The surface this nanobody covers is a patch of beta strands bordered by loops, with a mix of aliphatic, aromatic and polar side chains. It belongs to a peptidase C39-like domain-containing protein from Pseudomonadaceae. The structures and effects on binding described here are a prediction model's estimates, presumably reasonable ones, and none has been measured.

Target sequence: MQALPVSNAAAALDYLGQTVVMELRWAAESTSTWGIYHVLGLVVPMAGVYESGHFLVMDAVNGGDFPDEIFWDTIRTLLPLNPHD

Starting nanobody: EVQLVESGGRLVRTGGSLRLSCAASGSISSIYAMGWFRQAPGKEREVVALIVTSTGSVWHADFVKGRFTISRDNAKNTVYLQMNSLKPEDTAVYYCAAYDSRIQDFYWGQGTQVTVSS

Computed backbone of the complex, before any changes:
Amino acid sequence: MQALPVSNAAAALDYLGQTVVMELRWAAESTSTWGIYHVLGLVVPMAGVYESGHFLVMDAVNGGDFPDEIFWDTIRTLLPLNPHD
Amino acid sequence: EVQLVESGGRLVRTGGSLRLSCAASGSISSIYAMGWFRQAPGKEREVVALIVTSTGSVWHADFVKGRFTISRDNAKNTVYLQMNSLKPEDTAVYYCAAYDSRIQDFYWGQGTQVTVSS
Repeated sequence: MQALPVSNAAAALDYLGQTVVMELRWAAESTSTWGIYHVLGLVVPMAGVYESGHFLVMDAVNGGDFPDEIFWDTIRTLLPLNPHD
Repeated sequence: EVQLVESGGRLVRTGGSLRLSCAASGSISSIYAMGWFRQAPGKEREVVALIVTSTGSVWHADFVKGRFTISRDNAKNTVYLQMNSLKPEDTAVYYCAAYDSRIQDFYWGQGTQVTVSS
């Protein structure tokens, strides 16, 4: 069992409205995908529907009409890009 | 497309210093962020430092704890990683990376080897 950067809604709320770097890896994959996203919202876990919560994101440059879903259990690295850090 | 060319990797002793550079060329107007990742043999690639090109905002990984500093040339096509107080655990291939908003993905350099001997 691996510790994930986000495993509950309270931790996820800190990222709303932020631009983040994410490392994504699906359980069957041996390699990661890296990207930069704007976090627009979150969906909390609900037993019988979603066992893991997810973010609603857009690419760092708003290039699409629809947000993507990124499930918290696929996130291996999550780093806010912040002008004061 | 974007081409990234790293340079500066070499063998140094523990406690030494090294400066990596990365020149970006090609279609660079849509690059949102540039920076450095590293990968040691048998380990996962990890982010070391990033700089947002439009604002100059920087981020450094905790494991470098003020030892490494990312910077960008005023010409805006080159990023640097100043690496001080090097430790054997810093041994890795260091990759320059640039996030291009048009493709929503990173471009990667070929990597430059940094080896820190005890």

Residues are numbered sequentially along each chain, without an antibody numbering scheme. In the starting model, the binder's Phe37, Val47, Phe106 and Trp108 gather around the target's Trp34. In CDR2, Leu50 meets target Val21 and Leu81, and Trp59 lies on target Leu79. Each candidate is made from the current lead, the best design so far, and compared with it.

The first candidate is Y99L+S101N, in CDR3. Tyr99 rests on target Gly35 and Ile36 and hydrogen-bonds to Asp59, while Ser101 touches target Val61. The pair is predicted to stabilize the complex greatly, and this becomes the current lead. Leu99 now sits against target Trp34, and Asn101 keeps Val61 while adding a hydrogen bond to target Asn62. The binder shifts, gaining a backbone hydrogen bond from its Val58 to target Asn82 and contacts with target Ile36 and Pro80 through CDR2. Its Phe37 leaves Trp34, and its Glu44 loses a salt bridge to target Arg25 but escapes the like charge of Glu23. The new seating may explain the gain, though neither mutation can be credited alone.

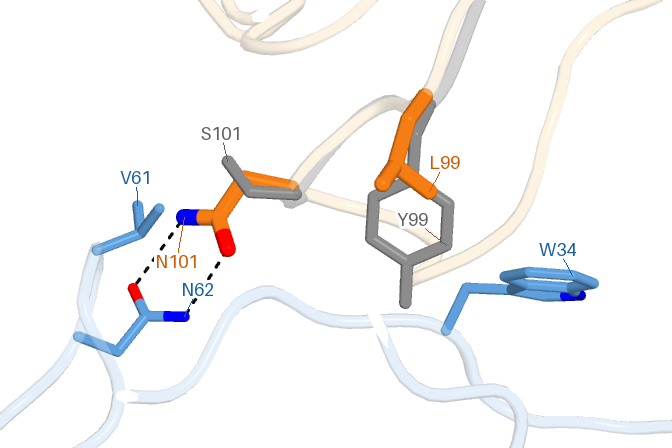
Y99L+S101N with the binders superimposed, showing old side chains in gray, new ones in orange, and target Trp34, Val61 and Asn62 in blue. Here and below, any dashes link polar atoms that lie close in one sampled model; the discussion ignores those that don't recur across predictions.

Q104T changes a CDR3 glutamine that touches target Thr33 and forms a backbone hydrogen bond with Trp34. It comes out far behind in the prediction. The model cannot place the binder reliably; perhaps threonine, which branches right beside the backbone, disturbs that pairing.

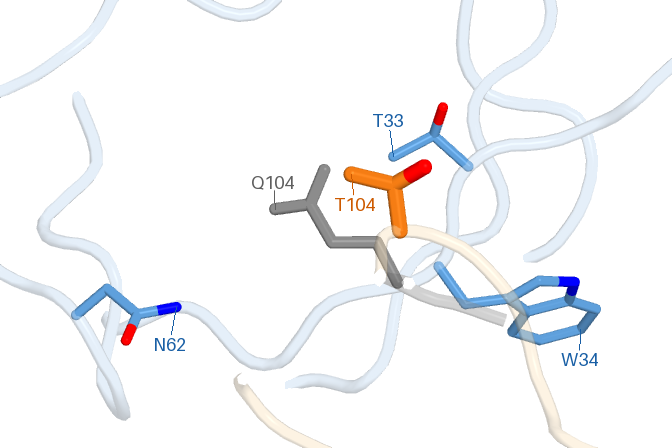
Q104T beside target Thr33, Trp34 and Asn62.

In V52E+L99S, the CDR2 valine being replaced touches target Ile36 and Leu81, and the CDR3 leucine touches Trp34. The combination is expected to hurt badly. No dependable binding pose emerges, plausibly because two greasy contacts give way to charged or polar groups.

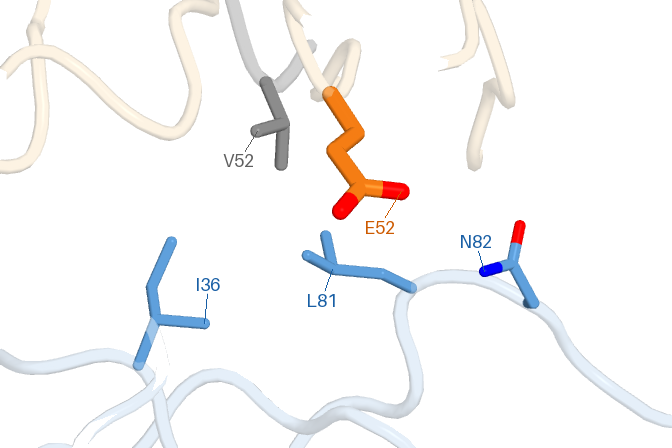
V52E with target Ile36, Leu81 and Asn82.

A33F replaces a CDR1 alanine that only grazes target Ile36. The prediction is a strongly destabilized complex. With no trustworthy pose to inspect, one can only guess that there is too little room for a ring.

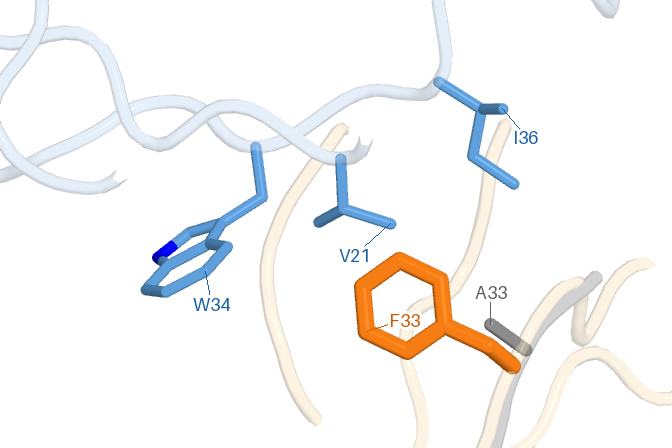
A33F near target Val21, Trp34 and Ile36.

F106W alters the CDR3 phenylalanine lying against target Trp34. This candidate falls far behind in the prediction. Its placement is uncertain, and the larger indole may not fit where a phenyl ring does.

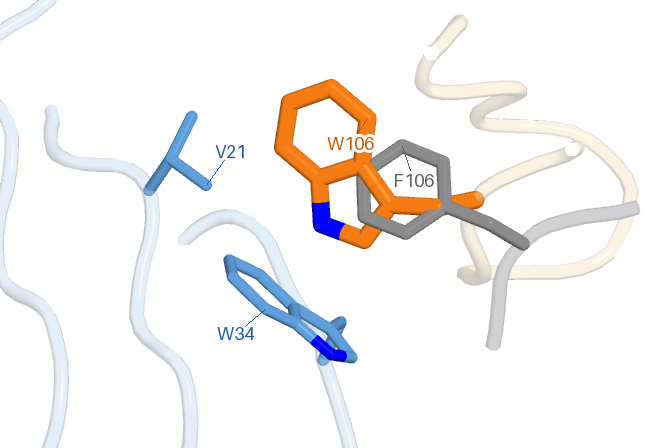
F106W with target Val21 and Trp34.

V52T+Q104R changes the valine on target Ile36 and Leu81 along with the glutamine on Thr33 and Trp34. It comes out ahead in the prediction, and both mutations are carried forward. Thr52 keeps only Leu81, and binder Tyr32 also loses Ile36. Arg104 preserves the glutamine's contacts while adding a hydrogen bond to target Tyr37 and a salt bridge to Asp59. A long, positive side chain reaching an acid is a likely source of the gain, although the two mutations arrive together.

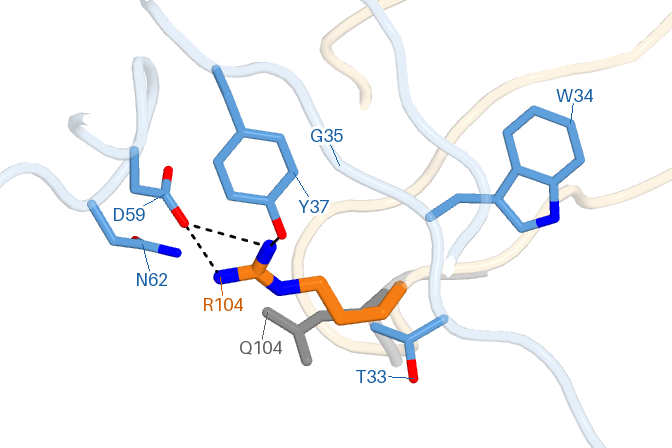
Q104R among target Thr33, Trp34, Gly35, Tyr37, Asp59 and Asn62.

G56F puts a ring on a CDR2 glycine that brushes target His84 and Asp85. Predicted stability is essentially unchanged, so the current lead stays. Phe56 lies against His84 and makes a backbone hydrogen bond with it, while binder Ser57 and Val58 pick up target Leu81 and His84, respectively. These added contacts bring no evident benefit.

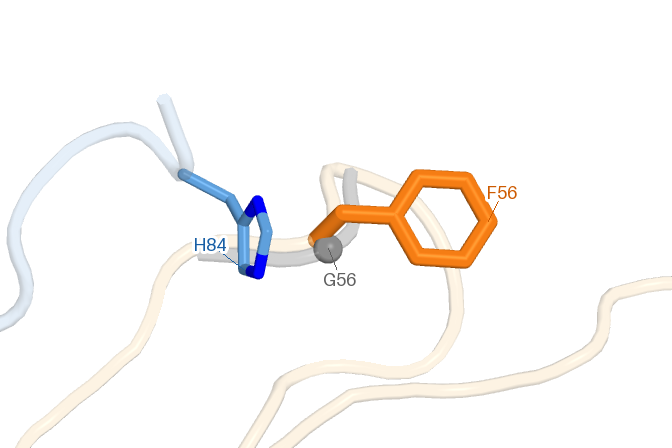
G56F next to target His84.

L50P+N101E replaces the CDR2 leucine on target Val21 and the CDR3 asparagine on Val61 and Asn62. Together they are predicted to destabilize the complex severely. The binder adopts a different pose, with Pro50 on target Leu81 and Glu101 lacking a consistent partner. Proline may distort the binder's strand, and glutamate may be unwelcome near target Asp59, but their effects cannot be separated.

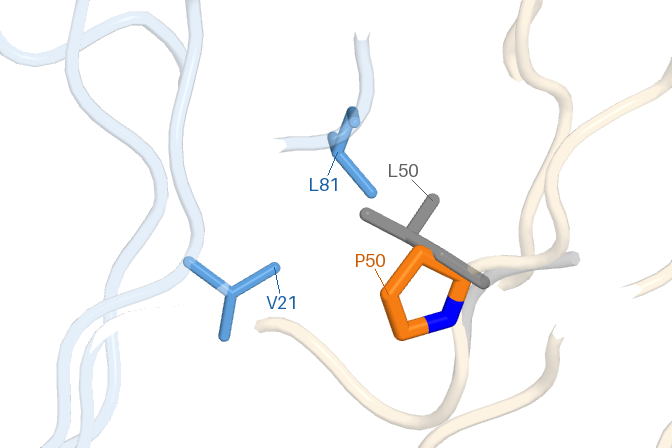
L50P with target Val21 and Leu81, the binders superimposed.

G56Y+N101P changes the glycine near target His84 and Asp85, plus the asparagine that touches Val61 and bonds to Asn62. This pair is expected to hurt. Tyr56 finds no lasting contact, and Pro101 touches target Ile36 and Val61 without the hydrogen bond. Binder Tyr32 and Phe37 gain contacts, but Leu50 leaves target Val21 and Leu99 leaves Trp34. Those losses presumably outweigh the gains.

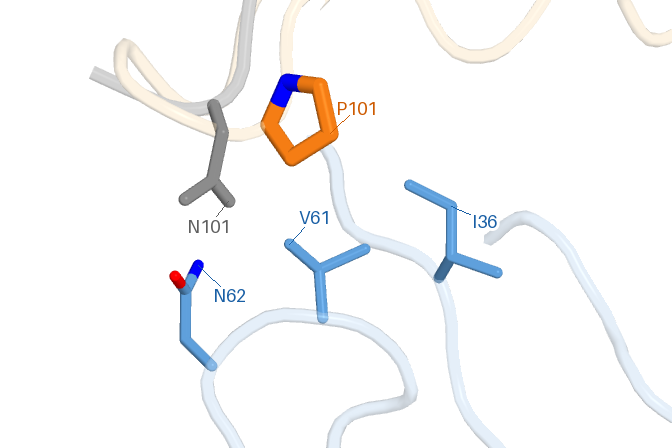
N101P beside target Ile36, Val61 and Asn62.

S57K+V58L concerns neighbors in CDR2. Ser57 skims the target loop from Leu81 to His84, while Val58 pairs with the backbone of Asn82 and touches Asp85. The prediction is about level, and neither mutation is kept. Lys57 rests on Leu81 and Asn82, and Leu58 adds His84 to the valine's contacts, but binder Thr52 loses Leu81. The backbone bond survives, which may be why this edge tolerates the change.

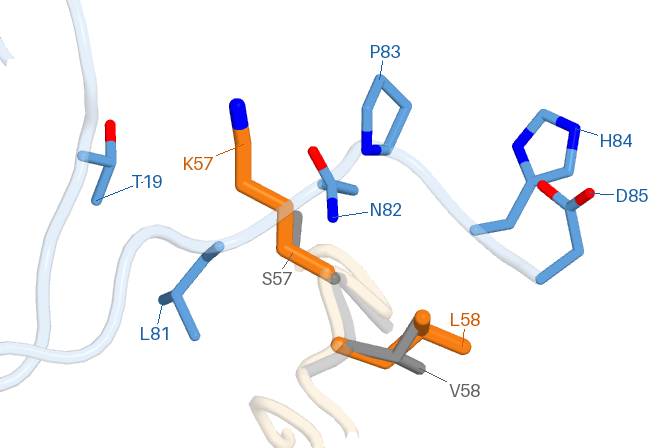
S57K+V58L with target Thr19, Leu81, Asn82, Pro83, His84 and Asp85.

L50V+F106M swaps the binder's hydrophobic partners for target Val21 and Trp34. A large destabilization is predicted. The nanobody sits differently, with Val50 on target Leu81 and Met106 on Ala60. Both replacements are still hydrophobic, suggesting that shape matters at one or both sites.

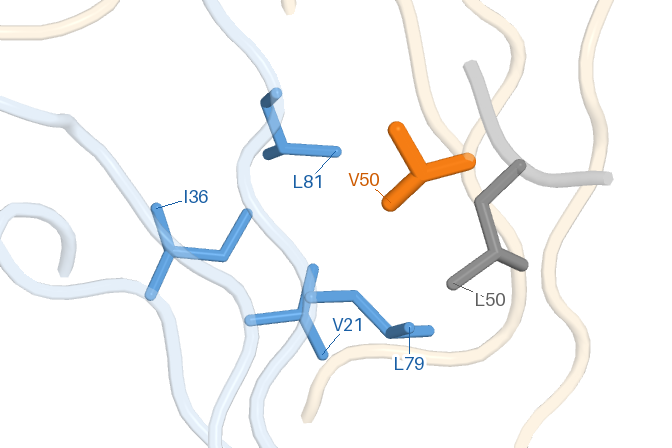
L50V among target Val21, Ile36, Leu79 and Leu81.

L99D substitutes aspartate for the leucine on target Trp34. It is expected to hurt a great deal. Asp99 touches target Ile36 and lies close to Asp59, and the binder shifts, losing its CDR2 contacts with target Pro80 and Leu81 and the backbone bond to Asn82. Repulsion between the acids probably compounds the loss of hydrophobic packing.

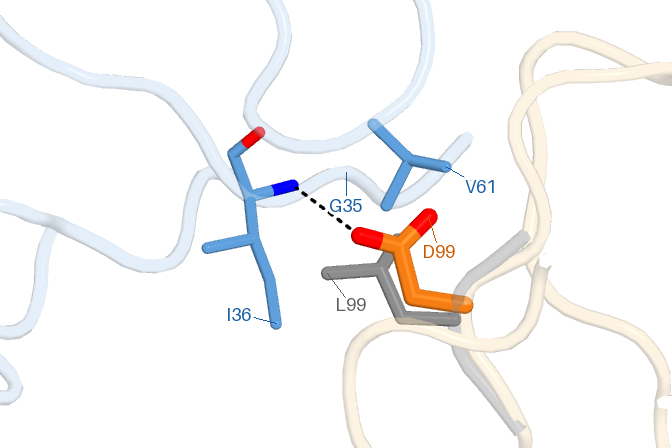
L99D with target Gly35, Ile36 and Val61, the binders superimposed.

F106Y adds a hydroxyl to the binder ring that meets target Trp34. The prediction puts it far behind the current lead. No convincing pose is found; as with tryptophan here, extra bulk or a polar group may be hard to accommodate.

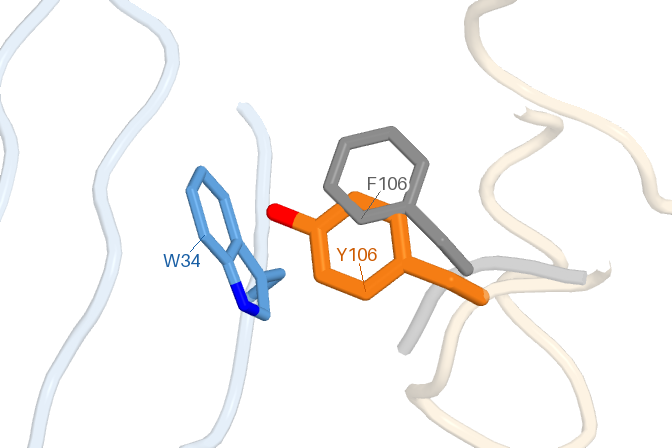
F106Y overlaid on the earlier pose, beside target Trp34.

Y32I changes a CDR1 tyrosine that, in the current lead, touches target Val61. The mutation is predicted to stabilize the complex and is kept. Ile32 holds Val61 and also reaches target Ile36, so a compact aliphatic side chain seems to suit these two similar residues better than a phenol ring does.

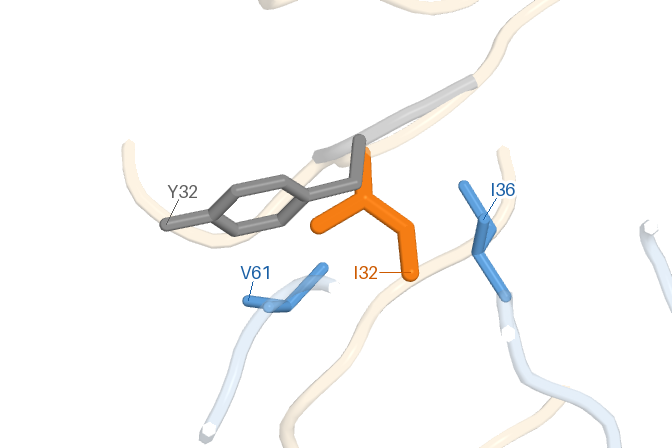
Y32I with target Ile36 and Val61.

R104Y replaces the arginine that touches target Thr33, hydrogen-bonds to Tyr37 and the Trp34 backbone, and pairs with Asp59. This candidate comes out behind in the prediction. Tyr104 retains Thr33 and the backbone pairing but loses arginine's side-chain bonds. It bonds instead to target Asn62, which binder Asn101 releases. The result supports the idea that arginine's reach and charge are useful.

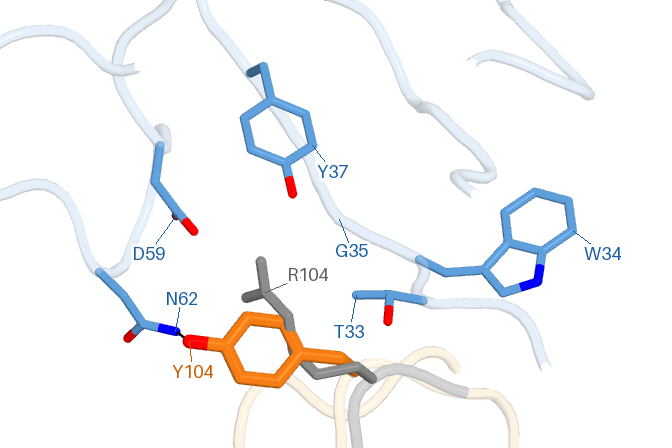
R104Y among target Thr33, Trp34, Gly35, Tyr37, Asp59 and Asn62.

W59F+R104V changes that same arginine and the CDR2 tryptophan covering target Leu79 and Pro80. The pair is expected to hurt severely. In a different pose, Phe59 meets target Thr77, and Val104 meets Gly35, Ile36 and Val61. Valine branches like the threonine tried earlier and may share its difficulty, though the smaller ring at position 59 could also be responsible.

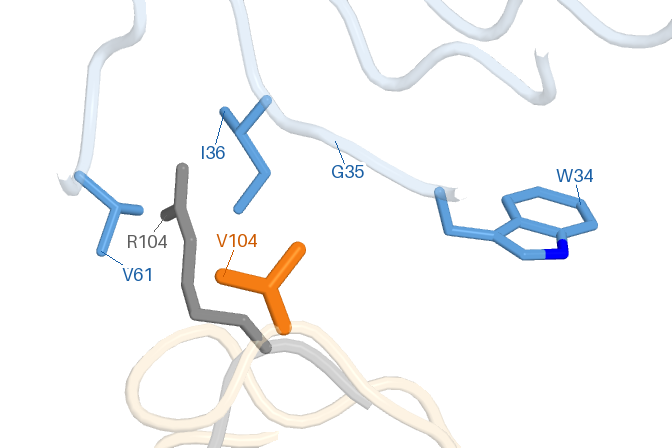
R104V with target Trp34, Gly35, Ile36 and Val61, the binders superimposed.

The best design overall carries Y32I+V52T+Y99L+S101N+Q104R. It comes out far ahead of the start in the prediction, with a confidently modelled interface.

Its sequence: EVQLVESGGRLVRTGGSLRLSCAASGSISSIIAMGWFRQAPGKEREVVALITTSTGSVWHADFVKGRFTISRDNAKNTVYLQMNSLKPEDTAVYYCAALDNRIRDFYWGQGTQVTVSS

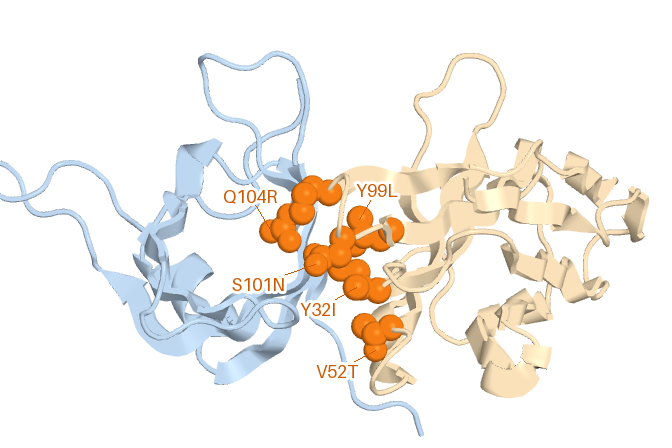
The whole complex, with the target in pale blue, the binder in pale orange, and side chains that differ from the start as orange spheres.

For this target, the predictions favor closely fitted hydrophobic contacts with polar bonds alongside. Target Trp34 is best served by the binder's Leu99 and Phe106, and target Ile36 and Val61 by an aliphatic residue at binder position 32. Arginine is preferred at 104, where it pairs with the target strand and reaches Tyr37 and Asp59, while Asn101 bonds to target Asn62. In CDR2, Leu50 and Trp59 cover target Val21, Leu79 and Pro80, although these two, like Asn101, are only varied alongside other mutations. The Val58 backbone holds target Asn82, and extra bulk at binder positions 56 to 58 offers no predicted gain. The predictions argue against an acid at 99, a large ring at 33, tyrosine or tryptophan at 106, and short, branched side chains at 104.